The target was a MoaD/ThiS family protein from Nocardia.

Target sequence: MTTVTFTVPPSWNTETPMTELSCEATTVGEALTWFCDRYPVLQKRFMTDDRRIAAWALVCLNHIDVRTLHGLDTPITHPGSEIQLLAALMGG

Starting nanobody, numbered sequentially along the chain: QLQLVESGGGLVQAGGSLRLSCTASGSGYIMGWFRQGPGKEREFVAYIYVDSGSTYYADSVKGRFTISRDNAKNTLYLQMNSLKSEDTAVYYCAAIVLGRIPTAVWGKGTRVTVSS

Predicted starting complex, target first:
């Protein structure tokens, strides 16, 4: 188990106040499951119903796109790791 | 900073073909196409990883649409074949730019109308 912290688009806080952005996880998939359990209204922005990363989203572990690693199975091995989430947003 | 300009939209008969272009002032990490049909939410069409060239498509366009990129010209393309009335939409070019916080950049869109 390793502590990981989420970085999310700032606009997500205005819709859902987020007071917890850290969890213990061994893989990216475990961390994302925790995030979606804690903030279920946000799941559709970056994950599909069948628990895959959405095509219009980006999930990075320590600034590396997890799709270039092992996707949801990517291990989290360093304390203080960061997961960055980005959903494709409508232009303005 | 990054700017995206779409072109190539227009009126086309069902079953026809159309090629969209997106000229970019630089490069993104991921570039793609989205569309918004009348009375619908914006939906994903296709994207490409700029460095690897890996592509991904929405199921509704698989086999009919092809995304590609000319790296030298920073130009993204969407070849649309076997067009259907359901493909009628405003098509948006988009890019994801990496940084401390990854961000998305959007073009203003180009209109495609598929008539029967």
């Amino acid at each position: 188990m390793t502590t990981v912290t989420f970085t999310v688009p700032p606009s997500w806080n205005t819709e859902t106040p987020m007071t917890e952005l850290s969890c213990e996880a061994t893989t990216v998939g475990e961390a994302l499951t925790w995030f979606c359990d804690r903030y279920p209204v946000l799941q559709k922005r970056f994950m599909t119903d069948d628990r895959r990363i959405a095509a219009w989203a980006l999930v990075c572990l320590n600034h590396i796109d997890v799709r270039t690693l092992h996707g949801l199975d990517t291990p989290i091995t360093h304390p203080g790791s960061e997961i960055q989430l980005l959903a494709a947003l409508m232009g303005g | 900073q990054l700017q995206l300009v779409e072109s190539g939209g227009g009126l086309v008969q069902a079953g026809g073909s159309l090629r969209l272009s997106c000229t970019a002032s630089g490069s993104g990490y991921i570039m793609g196409w989205f569309r918004q049909g009348p009375g619908k939410e914006r939906e994903f069409v296709a994207y490409i990883y700029v460095d690897s060239g890996s592509t991904y498509y929405a199921d509704s366009v698989k086999g009919r649409f092809t995304i590609s990129r000319d790296n030298a010209k920073n130009t993204l393309y969407l070849q649309m074949n076997s067009l259907k009335s359901e493909d009628t939409a405003v098509y948006y070019c988009a890019a994801i730019v990496l940084g401390r916080i990854p961000t998305a950049v959007w073009g203003k869109g180009t209109r495609v109308t598929v008539s029967s």

All structures and binding outcomes described here were computational predictions, and none was measured.

The first variant carried Y49E and was predicted to bind more loosely than the parent sequence, meaning the best design so far. Binder Y49 had formed a hydrogen bond with D65, in a target loop. Glutamate left the binder without a reliable pose, plausibly because it replaced a hydrogen-bond donor with a negative charge beside an aspartate.

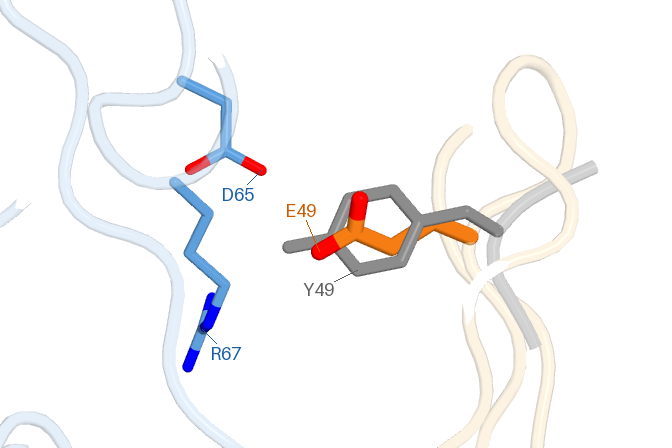
Y49E, with the old side chain in gray, the new one in orange, and target D65 and R67 in blue. Dashes in these pictures mark polar contacts in a single prediction; the text goes by what most predictions agree on, which may be fewer bonds.

The predicted affinity conferred by I30N trailed that of the parent sequence. Binder I30 had only grazed target L58 and D65, yet with the short, polar asparagine the binder could not be placed with confidence. Such marginal contacts did not explain the loss.

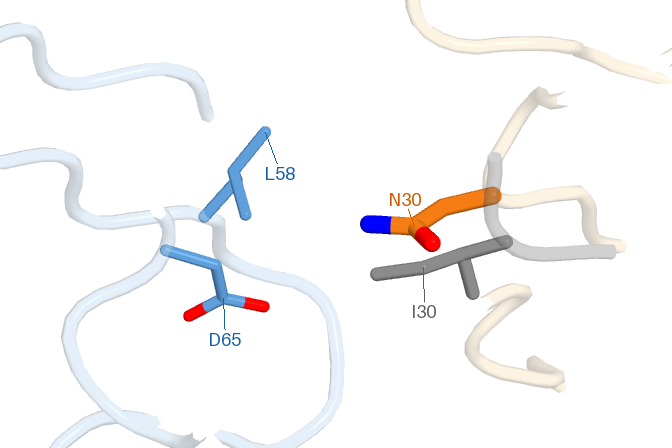
I30N with target L58 and D65.

Changing the binder by Y49K loosened its modelled hold on the target. Lysine might have complemented target D65, but no dependable pose emerged. Since both charges fared worse than tyrosine, the site probably relied on the ring and the placement of its hydroxyl.

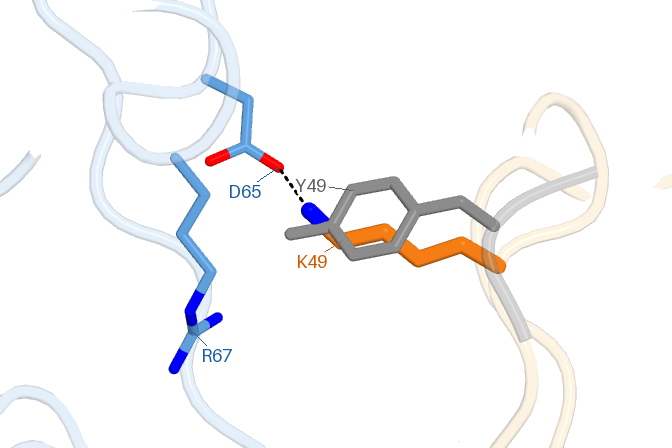
Y49K with target D65 and R67.

With Y29R, the variant was predicted to be a looser binder than the parent sequence. Binder Y29 had both rested against target D65 and hydrogen-bonded to it. Arginine made the binding mode uncertain, suggesting that an opposite charge on a flexible chain could not replace that arrangement.

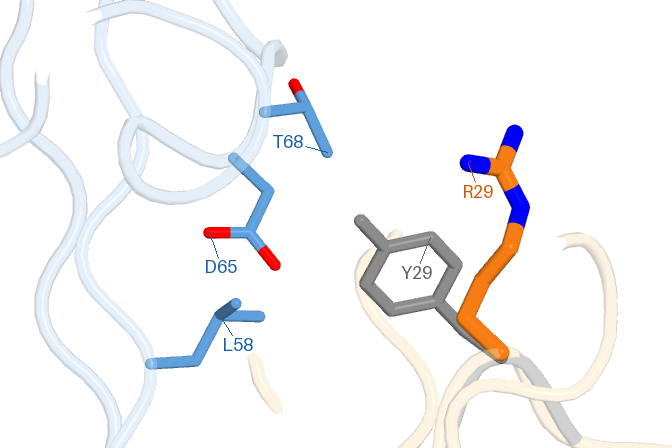
Y29R laid onto the earlier design's pose, with target L58, D65 and T68.

The computed affinity of the Y29F variant fell below that of the parent sequence. Phenylalanine kept the ring but lacked the hydroxyl that had bonded to target D65, and the complex was no longer well defined. This pointed to the hydrogen bond as an important part of what binder Y29 supplied.

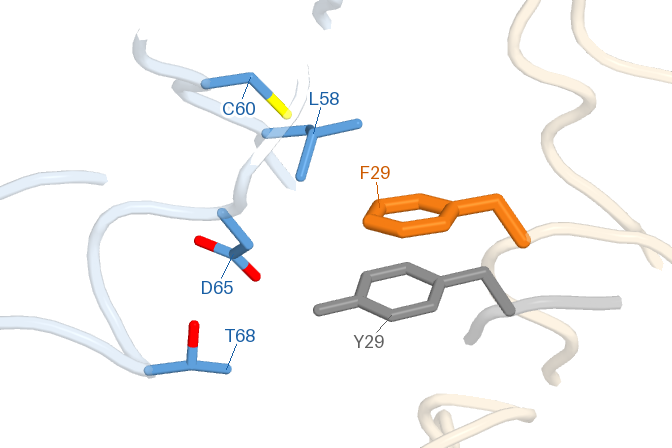
Y29F with target L58, C60, D65 and T68.

The mutation A104Y made the binder's predicted hold far tighter. Binder A104 had scarcely reached target L86. Tyrosine lay against target L86 and A87, in a strand, and the adjoining loop residue A88, and it hydrogen-bonded to the backbone of target W56. Filling this nonpolar space while gaining a polar anchor apparently outweighed a lost contact between binder W106 and target L89. This variant became the parent sequence.

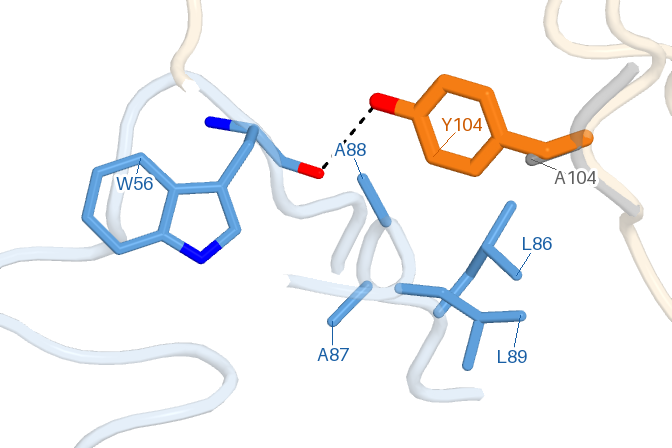
A104Y with target W56, L86, A87, A88 and L89.

G99V was evaluated next and gave a looser predicted binder than the parent sequence. Binder G99 had brushed target H63 and Q84, whereas valine made no persistent contact, although binder F44 gained packing against target W56. The contacts offered no clear cause, but a branched residue may have restricted the binder loop.

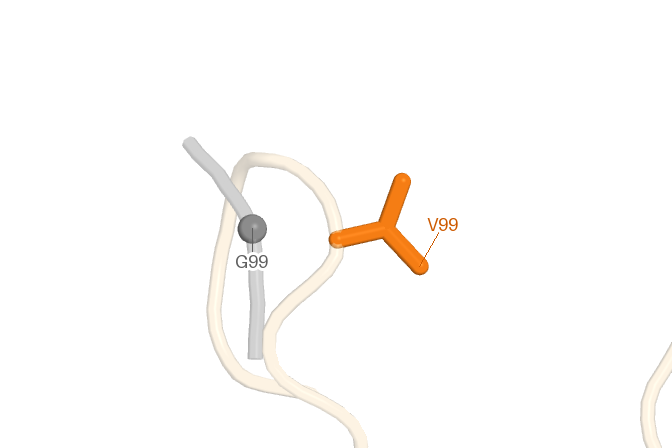
G99V, with the old binder laid onto the new pose and no target residue near enough to draw.

The predicted affinity conferred by R100K roughly equalled that of the parent sequence. Both residues made the same backbone hydrogen bond to target Q84, an interaction that probably depended little on which basic side chain was present. The parent sequence kept R100.

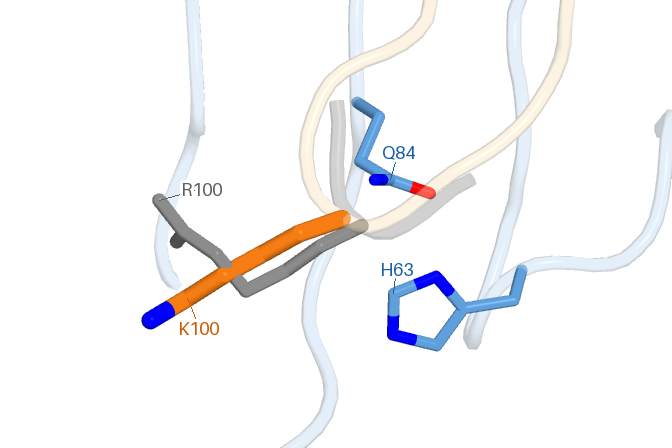
R100K with target H63 and Q84.

Introducing Y49D left the modelled grip on the target far looser. The tyrosine that had bonded to target D65 was gone, and no reliable pose remained. Aspartate was much shorter and offered no equivalent donor, and repulsion from D65 may have added to the cost.

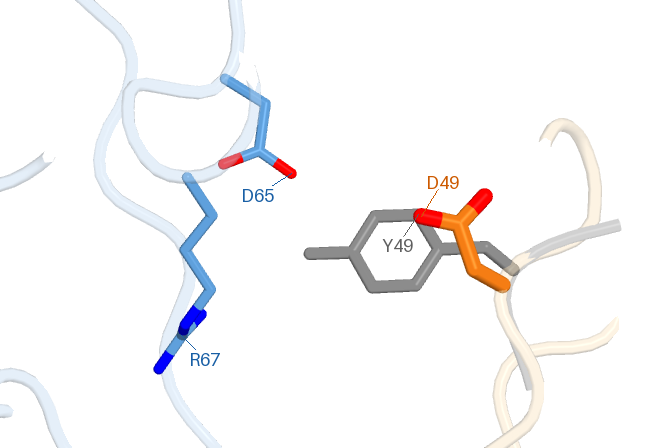
Y49D laid onto the earlier design's pose, with target D65 and R67.

The variant carrying Y104E was predicted to bind far more loosely than the parent sequence. Binder Y104 had linked the backbone of target W56 with the surface of L86, A87 and A88. With glutamate the binder's placement was uncertain, consistent with a charged group being poorly suited to that nonpolar patch.

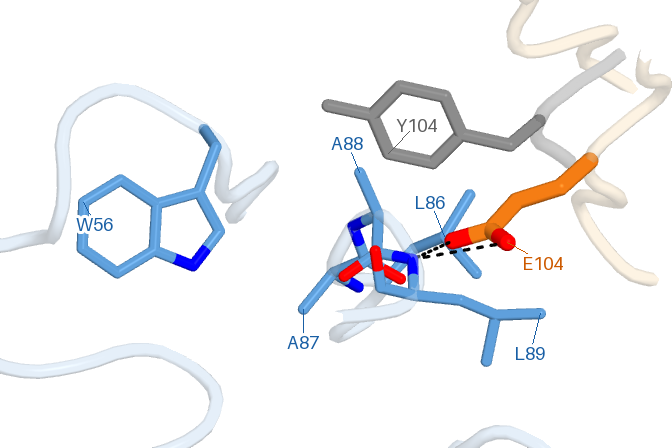
Y104E with target W56, L86, A87, A88 and L89.

The computed affinity conferred by Y56M exceeded that of the parent sequence. Binder Y56 had made no lasting contact with the target, while methionine settled against target A55. Its flexible, nonpolar chain probably reached the small alanine more easily than a rigid ring could. M56 joined Y104 in the parent sequence.

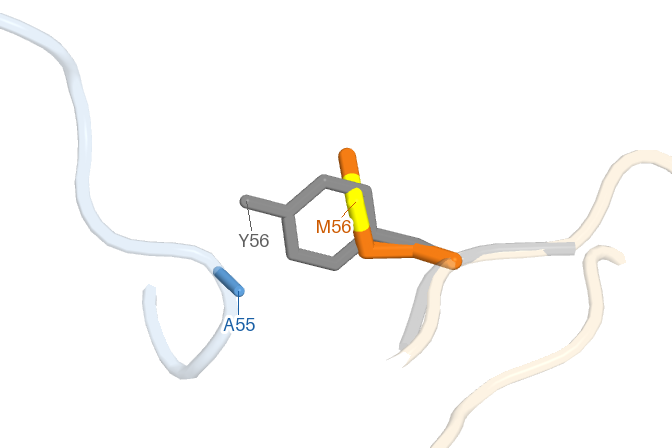
Y56M with target A55.

Applied to this parent sequence, Y29F made the predicted hold far looser. Removing the hydroxyl that bonded to target D65 again left no trustworthy pose. The gains at binder positions 56 and 104 had apparently not made that bond dispensable.

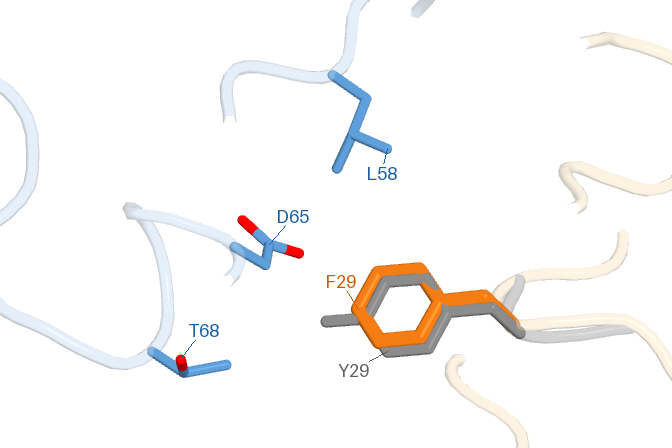
Y29F laid onto the earlier design's pose, with target L58, D65 and T68.

With I96W, the variant was expected to be a far looser binder than the parent sequence. Binder I96 had nestled against L58 and L86, two leucines on target strands, and with tryptophan no convincing complex was found. The large ring was hydrophobic too, but probably too bulky for the space.

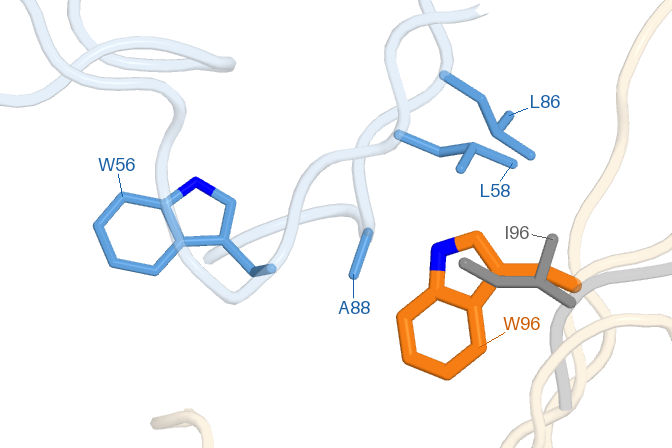
I96W with target W56, L58, L86 and A88.

The predicted affinity conferred by Y104E, now alongside binder M56, trailed far behind that of the parent sequence. Glutamate only skimmed target L86, A87 and L89, losing tyrosine's close packing and its bond to the target W56 backbone. Binder F34 also lost contact with target M90, so the disturbance extended beyond the mutated residue.

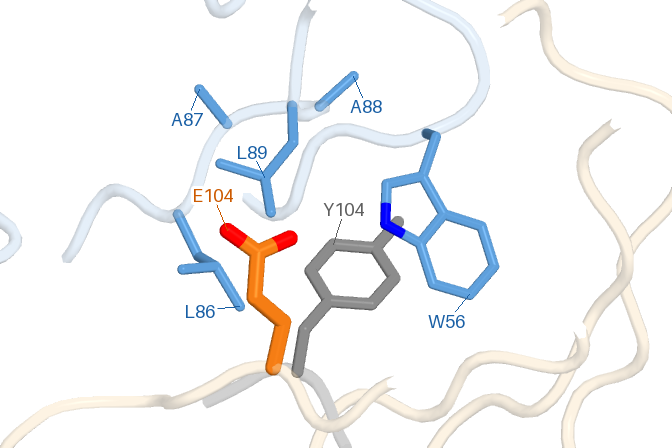
Y104E with target W56, L86, A87, A88 and L89.

The mutation Y49T greatly loosened the binder's computed hold. Threonine retained a hydroxyl, but the pose became unreliable. Its short side chain probably could not reach target D65 as tyrosine had, which suggested that the earlier losses at this position were not a matter of charge alone.

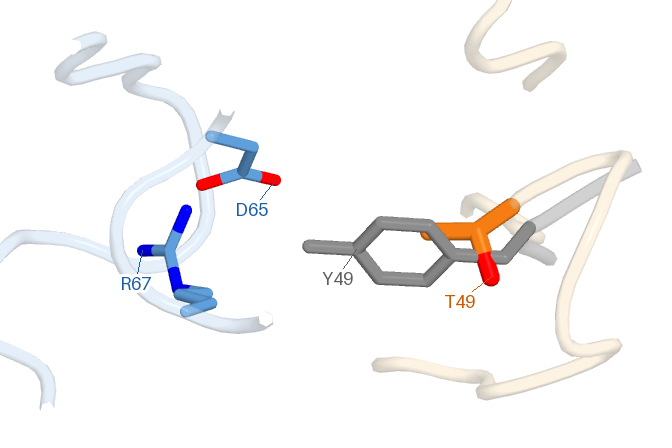
Y49T with target D65 and R67.

I30R was evaluated next and gave a tighter predicted binder than the parent sequence. Where binder I30 had made only glancing contact with target D65, arginine hydrogen-bonded to the backbone of target A55 and A57. Its length and multiple donors may have allowed bonds beyond the reach of the asparagine tried in the starting design. These apparently outweighed the nearby like charge of target R67, and R30 was carried forward.

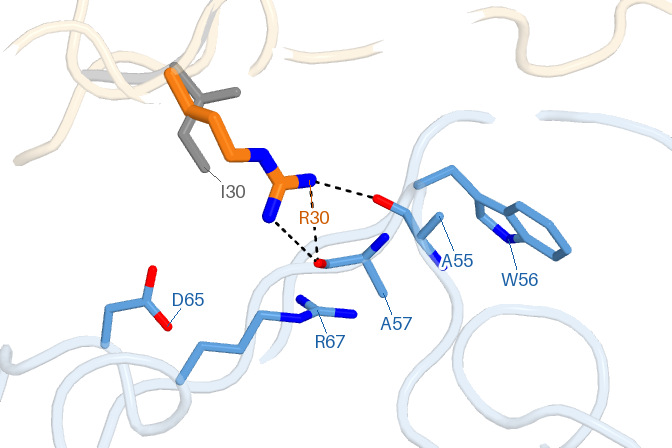
I30R with target A55, W56, A57, D65 and R67.

With binder R30 in place, the modelled affinity conferred by Y104E fell far short of that of the parent sequence. Glutamate lay against target A88 and bonded to its backbone, but gave up tyrosine's contacts with W56, L86 and A87. Binder R30 traded its backbone partner A55 for target W56, and binder M56 regained a contact with A55 that the parent sequence lacked. Binder F34 and E41 lost their packing against target M90 and G91, respectively. The new contacts seemingly could not make up for the missing tyrosine.

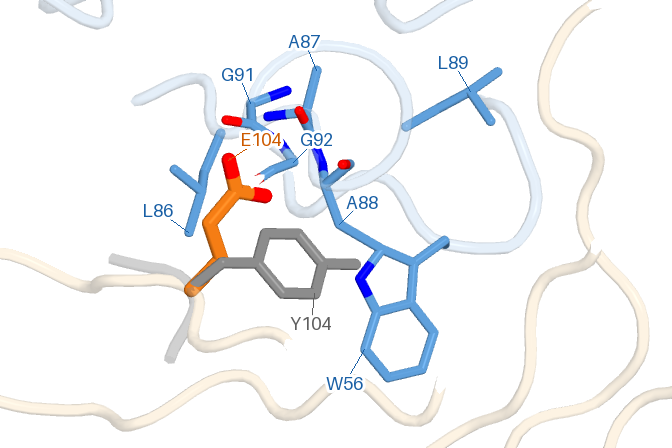
Y104E with target W56, L86, A87, A88, L89, G91 and G92.

The best design overall combined I30R, Y56M and A104Y. It had a confidently modelled interface and was predicted to bind far more tightly than the starting nanobody.

Final sequence: QLQLVESGGGLVQAGGSLRLSCTASGSGYRMGWFRQGPGKEREFVAYIYVDSGSTMYADSVKGRFTISRDNAKNTLYLQMNSLKSEDTAVYYCAAIVLGRIPTYVWGKGTRVTVSS

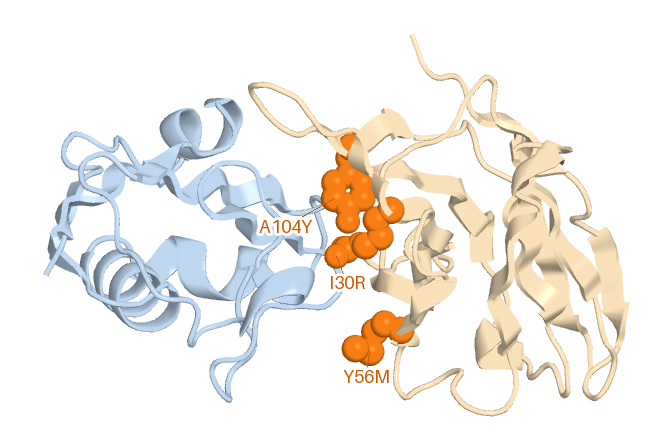
The whole final complex, with the target in pale blue, the binder in pale orange and the side chains that differ from the start as orange spheres.

Against this target, the predictions favored three binder tyrosines: Y29 and Y49 hydrogen-bonding to target D65, and Y104 covering target L86 to A88 while bonding to the W56 backbone. They also favored a long hydrogen-bond donor, arginine, at binder position 30 and a compact hydrophobic residue at 96 against target L58 and L86. Methionine was preferred to tyrosine at binder position 56, although its contact with target A55 did not persist in the final design, and position 100 accepted arginine or lysine. Binder F34, E41, F44, Y47, P102 and W106 supplied further packing but were not varied. The changes to avoid, as predicted, were replacing any of the three tyrosines, even with a complementary charge near D65, and introducing asparagine at 30, tryptophan at 96 or valine at 99.